# Fitting a minibinder to a bacterial TNase-like domain

The starting design is a helical minibinder of 87 residues that rests its third and fourth helices against a bacterial TNase-like domain-containing protein. All structures here are computed, and every verdict on binding comes from a prediction about the interface rather than a measurement.

Target: MTRVTDGDTIQVKAGGTKTTVRLVGIDAPEVSRSKNQPGQPFGKAATKYLAALVLNKTVAIKSYGPDRYGRTLAEVVLDNRIVNIEMIQAGLSEGYRGKPASGLDMAPYRKAEEEAKAAKRGMWVLGEKYVSPRDWRRMKDQLTPDSLHTTGFERF

Starting design: QSKRDKRKEAFKELFEKLRENGIELPEEEKEFLKLLPQLGEGDQKWFVKAFKKALKRFEKGEINAKQLAEKLKIMEKFMKLAALNNQ

The predicted pose of the binder on its target:
């Protein structure tokens, strides 16, 4: 692992080739792209936690194909552990709310989320103040007309 | 601290401009001024810019008073969430 971008995106290097991996099945709190923009609560914590798990380690990638941006959708496996599920177990990501990638078993992801919520881990301490990463992106887009207009491209 | 006071004045001026245009949002003004010091400096700048852009769009007729009020309500919710991130 050479870089962790946010709580659900990493860069891996194999044989001199860099690949961007999007952790399939999860959606992590948003991080700020600069100091002059708000980030989502727990966004930095999620990024740091993922870095602690995978940075400078050899991981296995179980691919579920590319996303629409050319990133590899994958489960990241370390010592027989699925890092994607560990992010949810820590309460530092929610289970992906959209259509699951073909062939991905979401049952353990949903179970991990239920357990993290029940234990009030990470972002789940927020209770009624919790806002999903998708809704955070929607609110930010509504308030920044110079960064969003007419297309669906900016709805992630 | 003195930069924070300047941004409070900027918000007060923006709400005064709304009142000059017949738009009174006293509860939102109270909440904005309460939340502002709970934000980091960069977030404070971001919200001032977002408010100014929304007001400019209203002055250009691109949005009406009801639409502007709705954007300010969304902005208040976003400020609450950003303040949590600063804790």
């Amino acid at each position: 692992m050479t870089r962790v971008t946010d709580g659900d995106t990493i860069q891996v290097k194999a044989g001199g080739t860099k690949t961007t991996v999007r952790l399939v099945g999860i959606d992590a709190p948003e991080v700020s792209r600069s100091k002059n923009q708000p980030g989502q609560p727990f966004g930095k914590a999620a990024t740091k936690y993922l870095a602690a798990l995978v940075l400078n380690k050899t991981v296995a990638i179980k691919s579920y194909g590319p996303d629409r941006y050319g990133r590899t959708l994958a489960e990241v496996v370390l010592d027989n552990r699925i890092v994607n599920i560990e992010m949810i177990q820590a309460g530092l990501s929610e289970g992906y709310r959209g259509k699951p990638a073909s062939g991905l078993d979401m049952a353990p992801y949903r179970k991990a989320e239920e357990e993290a919520k029940a234990a009030k881990r990470g972002m789940w301490v927020l209770g009624e103040k919790y806002v999903s990463p998708r809704d955070w992106r929607r609110m930010k887009d509504q308030l920044t007309p110079d960064s969003l207009h007419t297309t669906g491209f900016e709805r992630f | 601290q003195s930069k924070r006071d300047k941004r409070k004045e900027a918000f007060k001026e923006l709400f005064e401009k709304l009142r000059e245009n017949g738009i009174e949002l006293p509860e939102e003004e109270k909440e904005f001024l309460k939340l502002l010091p709970q934000l980091g400096e960069g977030d404070q700048k971001w919200f001032v810019k977002a408010f100014k852009k929304a007001l400019k769009r209203f002055e250009k007729g691109e949005i009406n008073a009801k639409q502007l009020a709705e954007k300010l309500k969304i902005m208040e919710k976003f400020m609450k969430l950003a303040a949590l991130n600063n804790q």

On binder helix 4, I74, M75, K77, F78 and L81 cover a largely nonpolar target surface around W136, M139 and L143. Binder K71 and N85 hydrogen-bond to the backbone of target Q142 and G39, respectively. On helix 3, D43 and W46 meet the target loop around P38, and K53 forms a salt bridge with target D146.

Each variant carries substitutions in the binder and is compared with the reference, the best design up to that point.

## The middle of helix 4

What does L81Y do to the starting design?

Prediction: The substitution is predicted to be damaging. L81 lies against target V131 and W136, whereas the tyrosine variant cannot be placed reliably. A long ring with a polar tip may be more than this spot can accommodate.

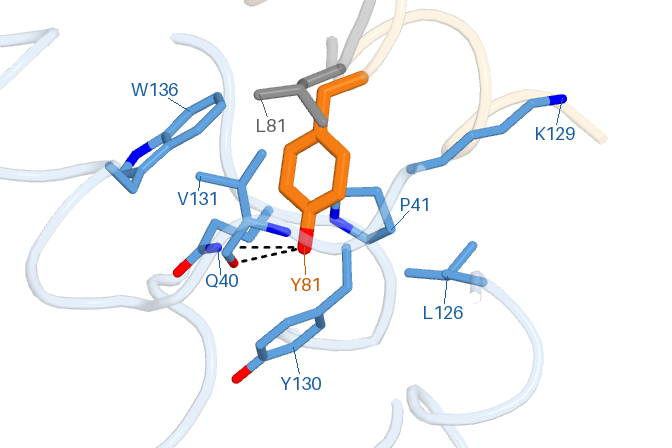
L81Y near target P41, V131 and W136, with the old side chain in gray, the new one in orange and target residues in blue. These views use one predicted model apiece and draw its polar contacts as dashes; the text counts only contacts that most of the models share.

How does K77V + F78W compare with the reference?

Prediction: It is a much poorer predicted binder. In the reference, K77 leans on target M139, and F78 nestles among target P38, W136, M139, K140 and L143. The variant has no dependable binding geometry. Tryptophan could crowd that site and valine could fall short of the methionine, but the two effects cannot be separated.

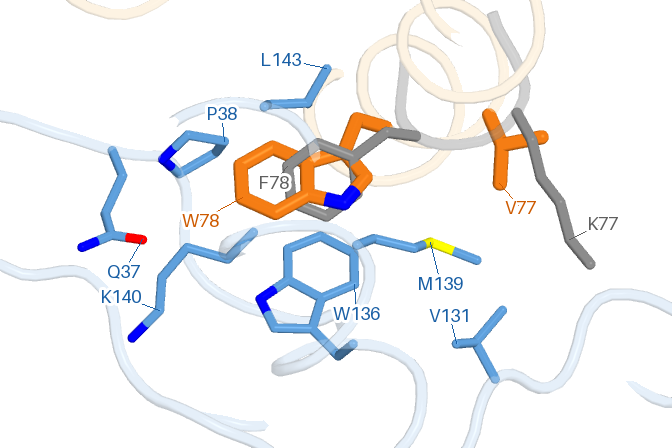
K77V + F78W beside target P38, W136, M139, K140 and L143.

What happens with I74Y?

Prediction: This is a poorer predicted binder. Isoleucine gives target M139 and L143 a compact aliphatic partner, and with tyrosine the arrangement of the complex becomes uncertain. The flat, larger ring probably fits those side chains less well.

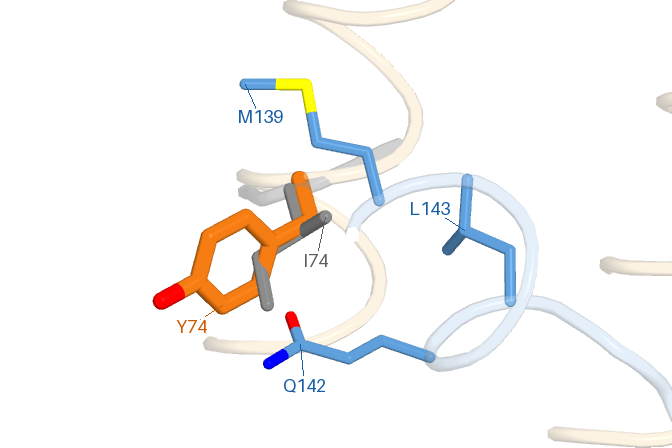
I74Y beside target M139, Q142 and L143.

## Helix 3 and the target surface around P38 and P145

What is the effect of D43L + K45Y?

Prediction: The pair is predicted to be damaging. D43 touches target P38, while K45 has no consistent partner on the target. No trustworthy complex emerges for the variant, so contacts cannot show which substitution is responsible.

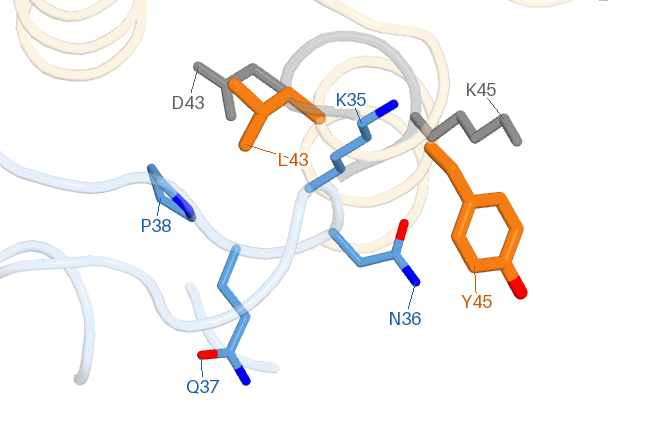
D43L + K45Y near target K35, N36, Q37 and P38.

How does D43V fare?

Prediction: D43V is predicted to be advantageous. Valine keeps the contact with target P38, and binder N85 now also rests against target G39. A proline ring offers a nonpolar face, so a small hydrophobic neighbor plausibly suits it better than a carboxylate that prefers water. This variant becomes the reference.

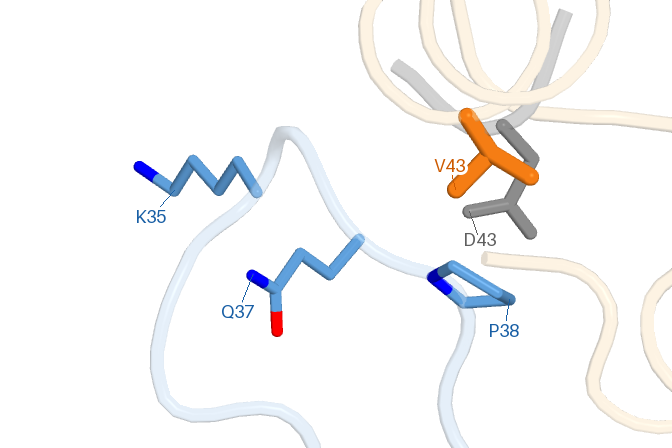
D43V beside target K35, Q37 and P38.

What follows from V43F?

Prediction: The result is a far poorer predicted binder. Valine's contact with target P38 gives way to a complex with no well-defined placement. Considered alongside the valine and leucine variants, this suggests that the position has room for only a small hydrophobic group, although leucine was never tried alone.

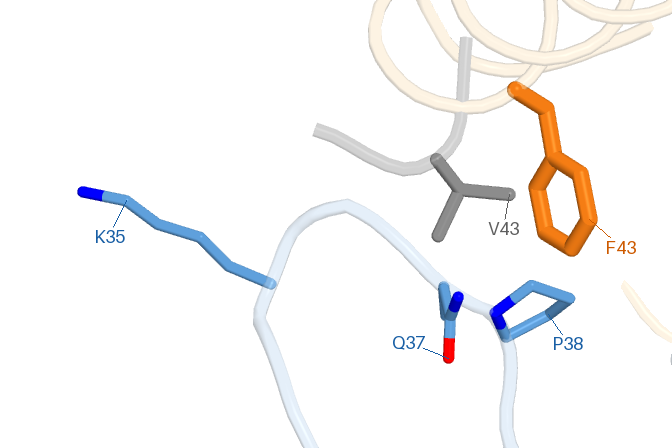
V43F beside target K35, Q37 and P38.

What does K53T change?

Prediction: It is predicted to be tolerated, with binding about level. In the current reference, K53 no longer shows its original salt bridge and only grazes target P145. Threonine makes no lasting contact, so there seems to be little lost or gained. The reference keeps K53.

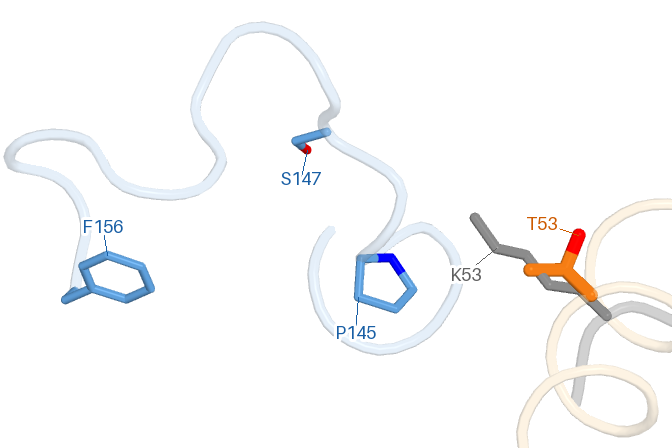
K53T near target P145, S147 and F156.

How does the design respond to F47V?

Prediction: F47V is predicted to be severely damaging. F47 has no persistent contact with the target, yet the valine variant lacks a reliable docking position. Interface contacts do not explain this. The ring may support the binder's own fold or hold its neighbor W46 in place.

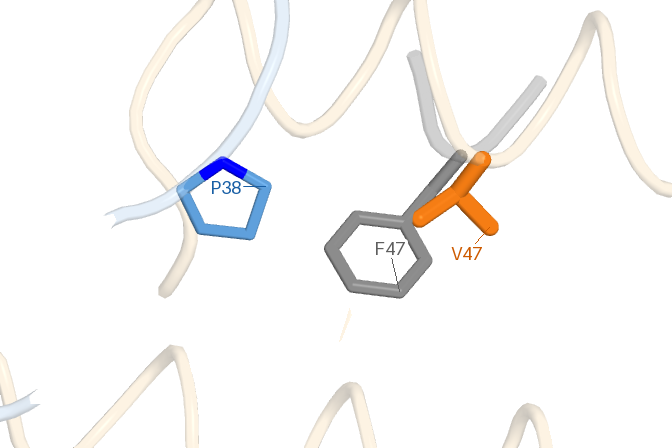
F47V with target P38 nearby.

What comes of K53T + A54H?

Prediction: Together they make a better predicted binder. T53 now settles against target P145, and H54 brushes target Q142 and L143, where alanine had no regular contact. Binder W46 loses touch with target T144. Because K53T alone was neutral, the gain appears to need histidine, perhaps for its longer reach, but it could depend on both substitutions. Both enter the reference.

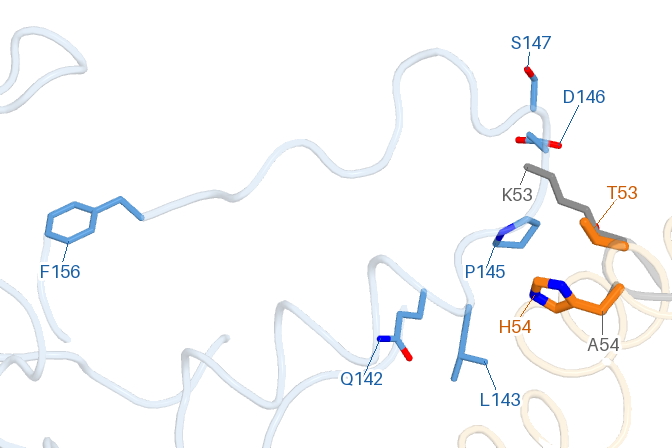
K53T + A54H beside target Q142, L143, P145 and D146.

## The end of helix 4

What is the outcome of N85A?

Prediction: Predicted binding is essentially unchanged, so the substitution is tolerated. N85 hydrogen-bonds to the backbone of target G39 and lies along G39, Q40 and P41. Alanine gives up the G39 interactions but keeps the others, while binder L81 gains contact with target P41. The hydrogen bond seems dispensable, or its loss is offset. N85 stays in the reference.

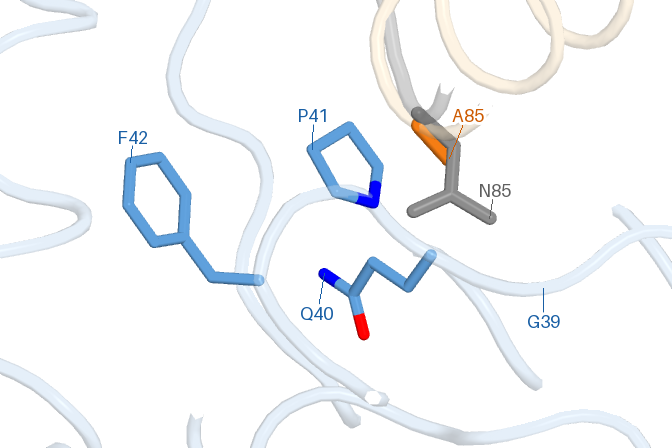
N85A beside target G39, Q40, P41 and F42.

And what of N85L?

Prediction: Leucine here is predicted to be strongly damaging. It loses the hydrogen bond and the contact with target Q40, and only skims target G39 and P41. A new contact between binder K49 and target L148 does not compensate. Since alanine also lacks the hydrogen bond, the likelier problem is a bulky, nonpolar branch against the loop's backbone.

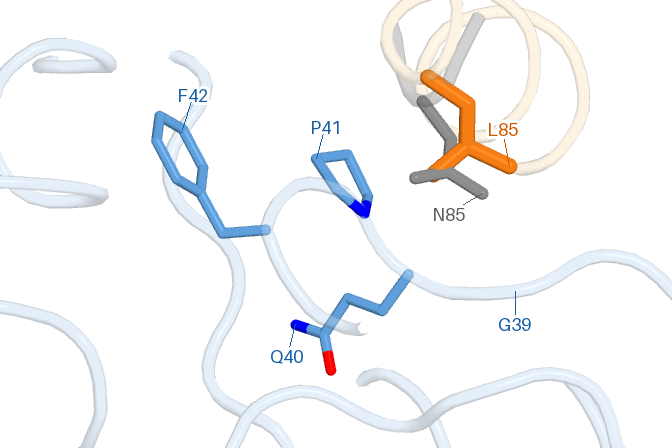
N85L beside target G39, Q40, P41 and F42.

## Helix 3 and a binder loop

What does K60N do?

Prediction: It is predicted to be tolerated, with no real shift either way. Neither lysine nor asparagine at this helix 3 position engages the target, which probably explains why removing the charge matters so little. The reference is unchanged.

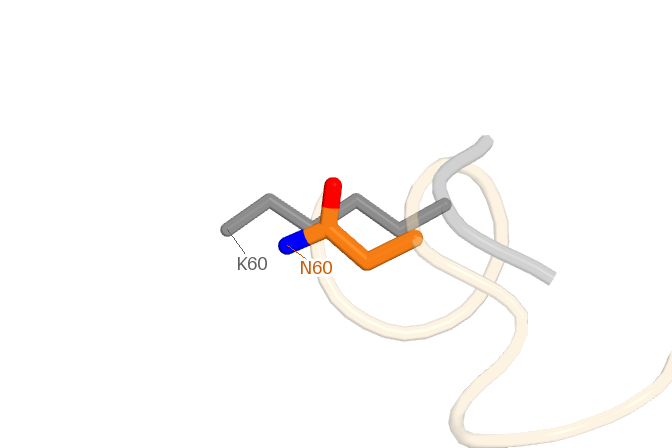
K60N, with no target residue close enough to be drawn.

How does L25V compare?

Prediction: The variant is about as good a predicted binder as the reference. Position 25 lies in a binder loop, and neither side chain holds a contact with the target. The shorter hydrophobic residue appears to be accommodated, but it is not carried forward.

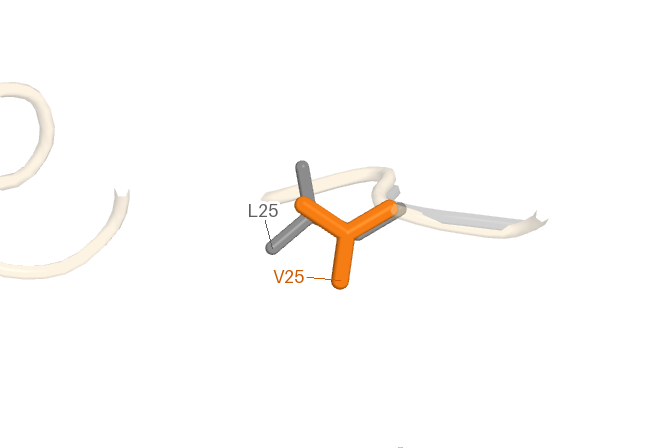
L25V, with no target residue near enough to appear.

## Helix 4 opposite target W136

What happens with F78E?

Prediction: This is a much poorer predicted binder. The phenyl ring bridges target P38 and the helix bearing W136, M139, K140 and L143, and without it no convincing complex forms in the model. Glutamate would remove that broad contact and put a charge in mostly nonpolar surroundings, a cost that nearby target K140 apparently cannot repay.

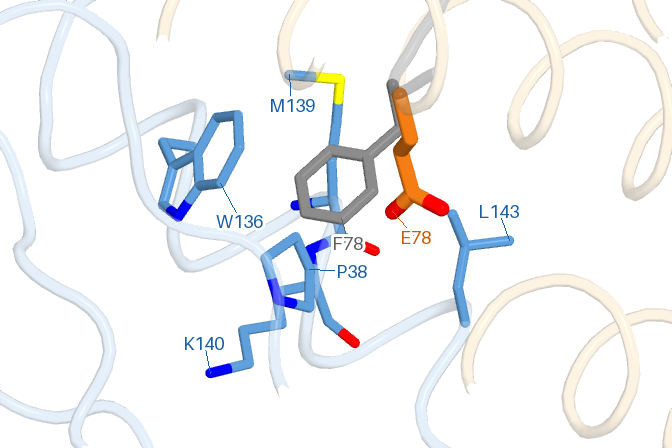
F78E laid onto the earlier design's pose, among target P38, W136, M139, K140 and L143.

What is the effect of L81T?

Prediction: L81T is predicted to be advantageous. Threonine retains leucine's contacts with target V131 and W136 and adds target P41. Elsewhere, binder W46 loses contact with target K140, and binder N85 lies less closely along target G39 and Q40 while keeping its hydrogen bond. A smaller side chain may let the helix seat more comfortably, which would also fit the tyrosine result. This variant becomes the reference.

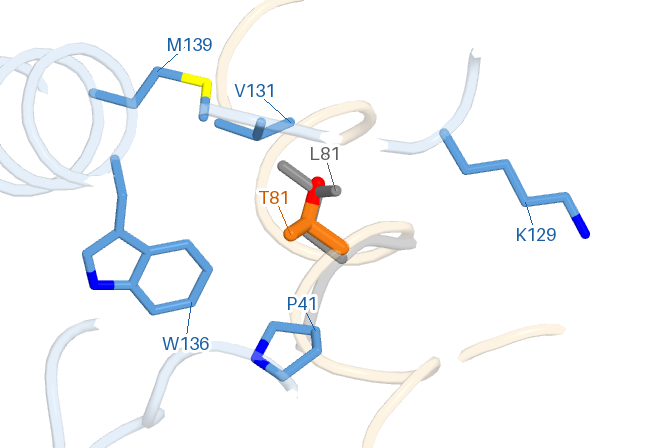
L81T beside target P41, V131 and W136.

## The resulting design

The best design carries D43V + K53T + A54H + L81T. It is a far better predicted binder than the start, and its interface is modelled with confidence. In this complex, binder H54 hydrogen-bonds to the backbone of target L143, A82 touches target W136, and L84 meets target P41, L126 and K129.

Final design: QSKRDKRKEAFKELFEKLRENGIELPEEEKEFLKLLPQLGEGVQKWFVKAFKTHLKRFEKGEINAKQLAEKLKIMEKFMKTAALNNQ

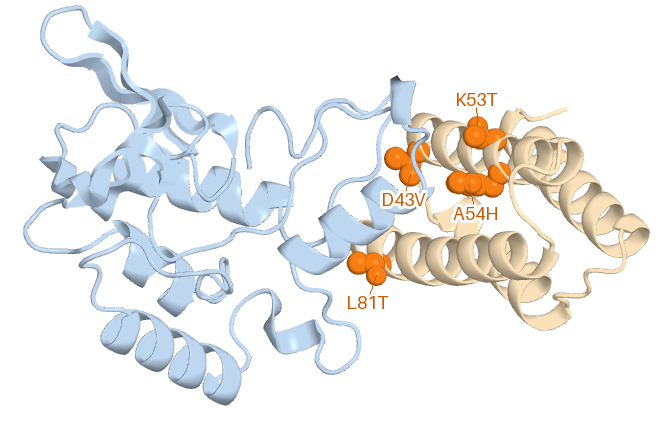
The whole final complex, with the target in pale blue, the binder in pale orange and side chains that differ from the start as orange spheres.

## What this target wants

The predictions favor a nonpolar center on binder helix 4, with phenylalanine at 78 between target P38 and W136, and isoleucine at 74 against target M139 and L143. Binder M75, K77, W46 and the K71 hydrogen bond complete this surface, though none was tested alone.

Around that center, they favor compact side chains: valine at binder position 43 against target P38, threonine at 81 between target P41, V131 and W136, and asparagine or alanine at 85. Histidine at 54, paired with threonine at 53, extends the interface along target L143 and P145. Binder F47 is best kept despite making no steady contact, while positions 25 and 60 accept the substitutions tried.

The predicted liabilities are aromatic rings at binder positions 43, 74 and 81, leucine at 85 and a negative charge at 78. Matching size to the available space appears to matter more than adding hydrophobic bulk.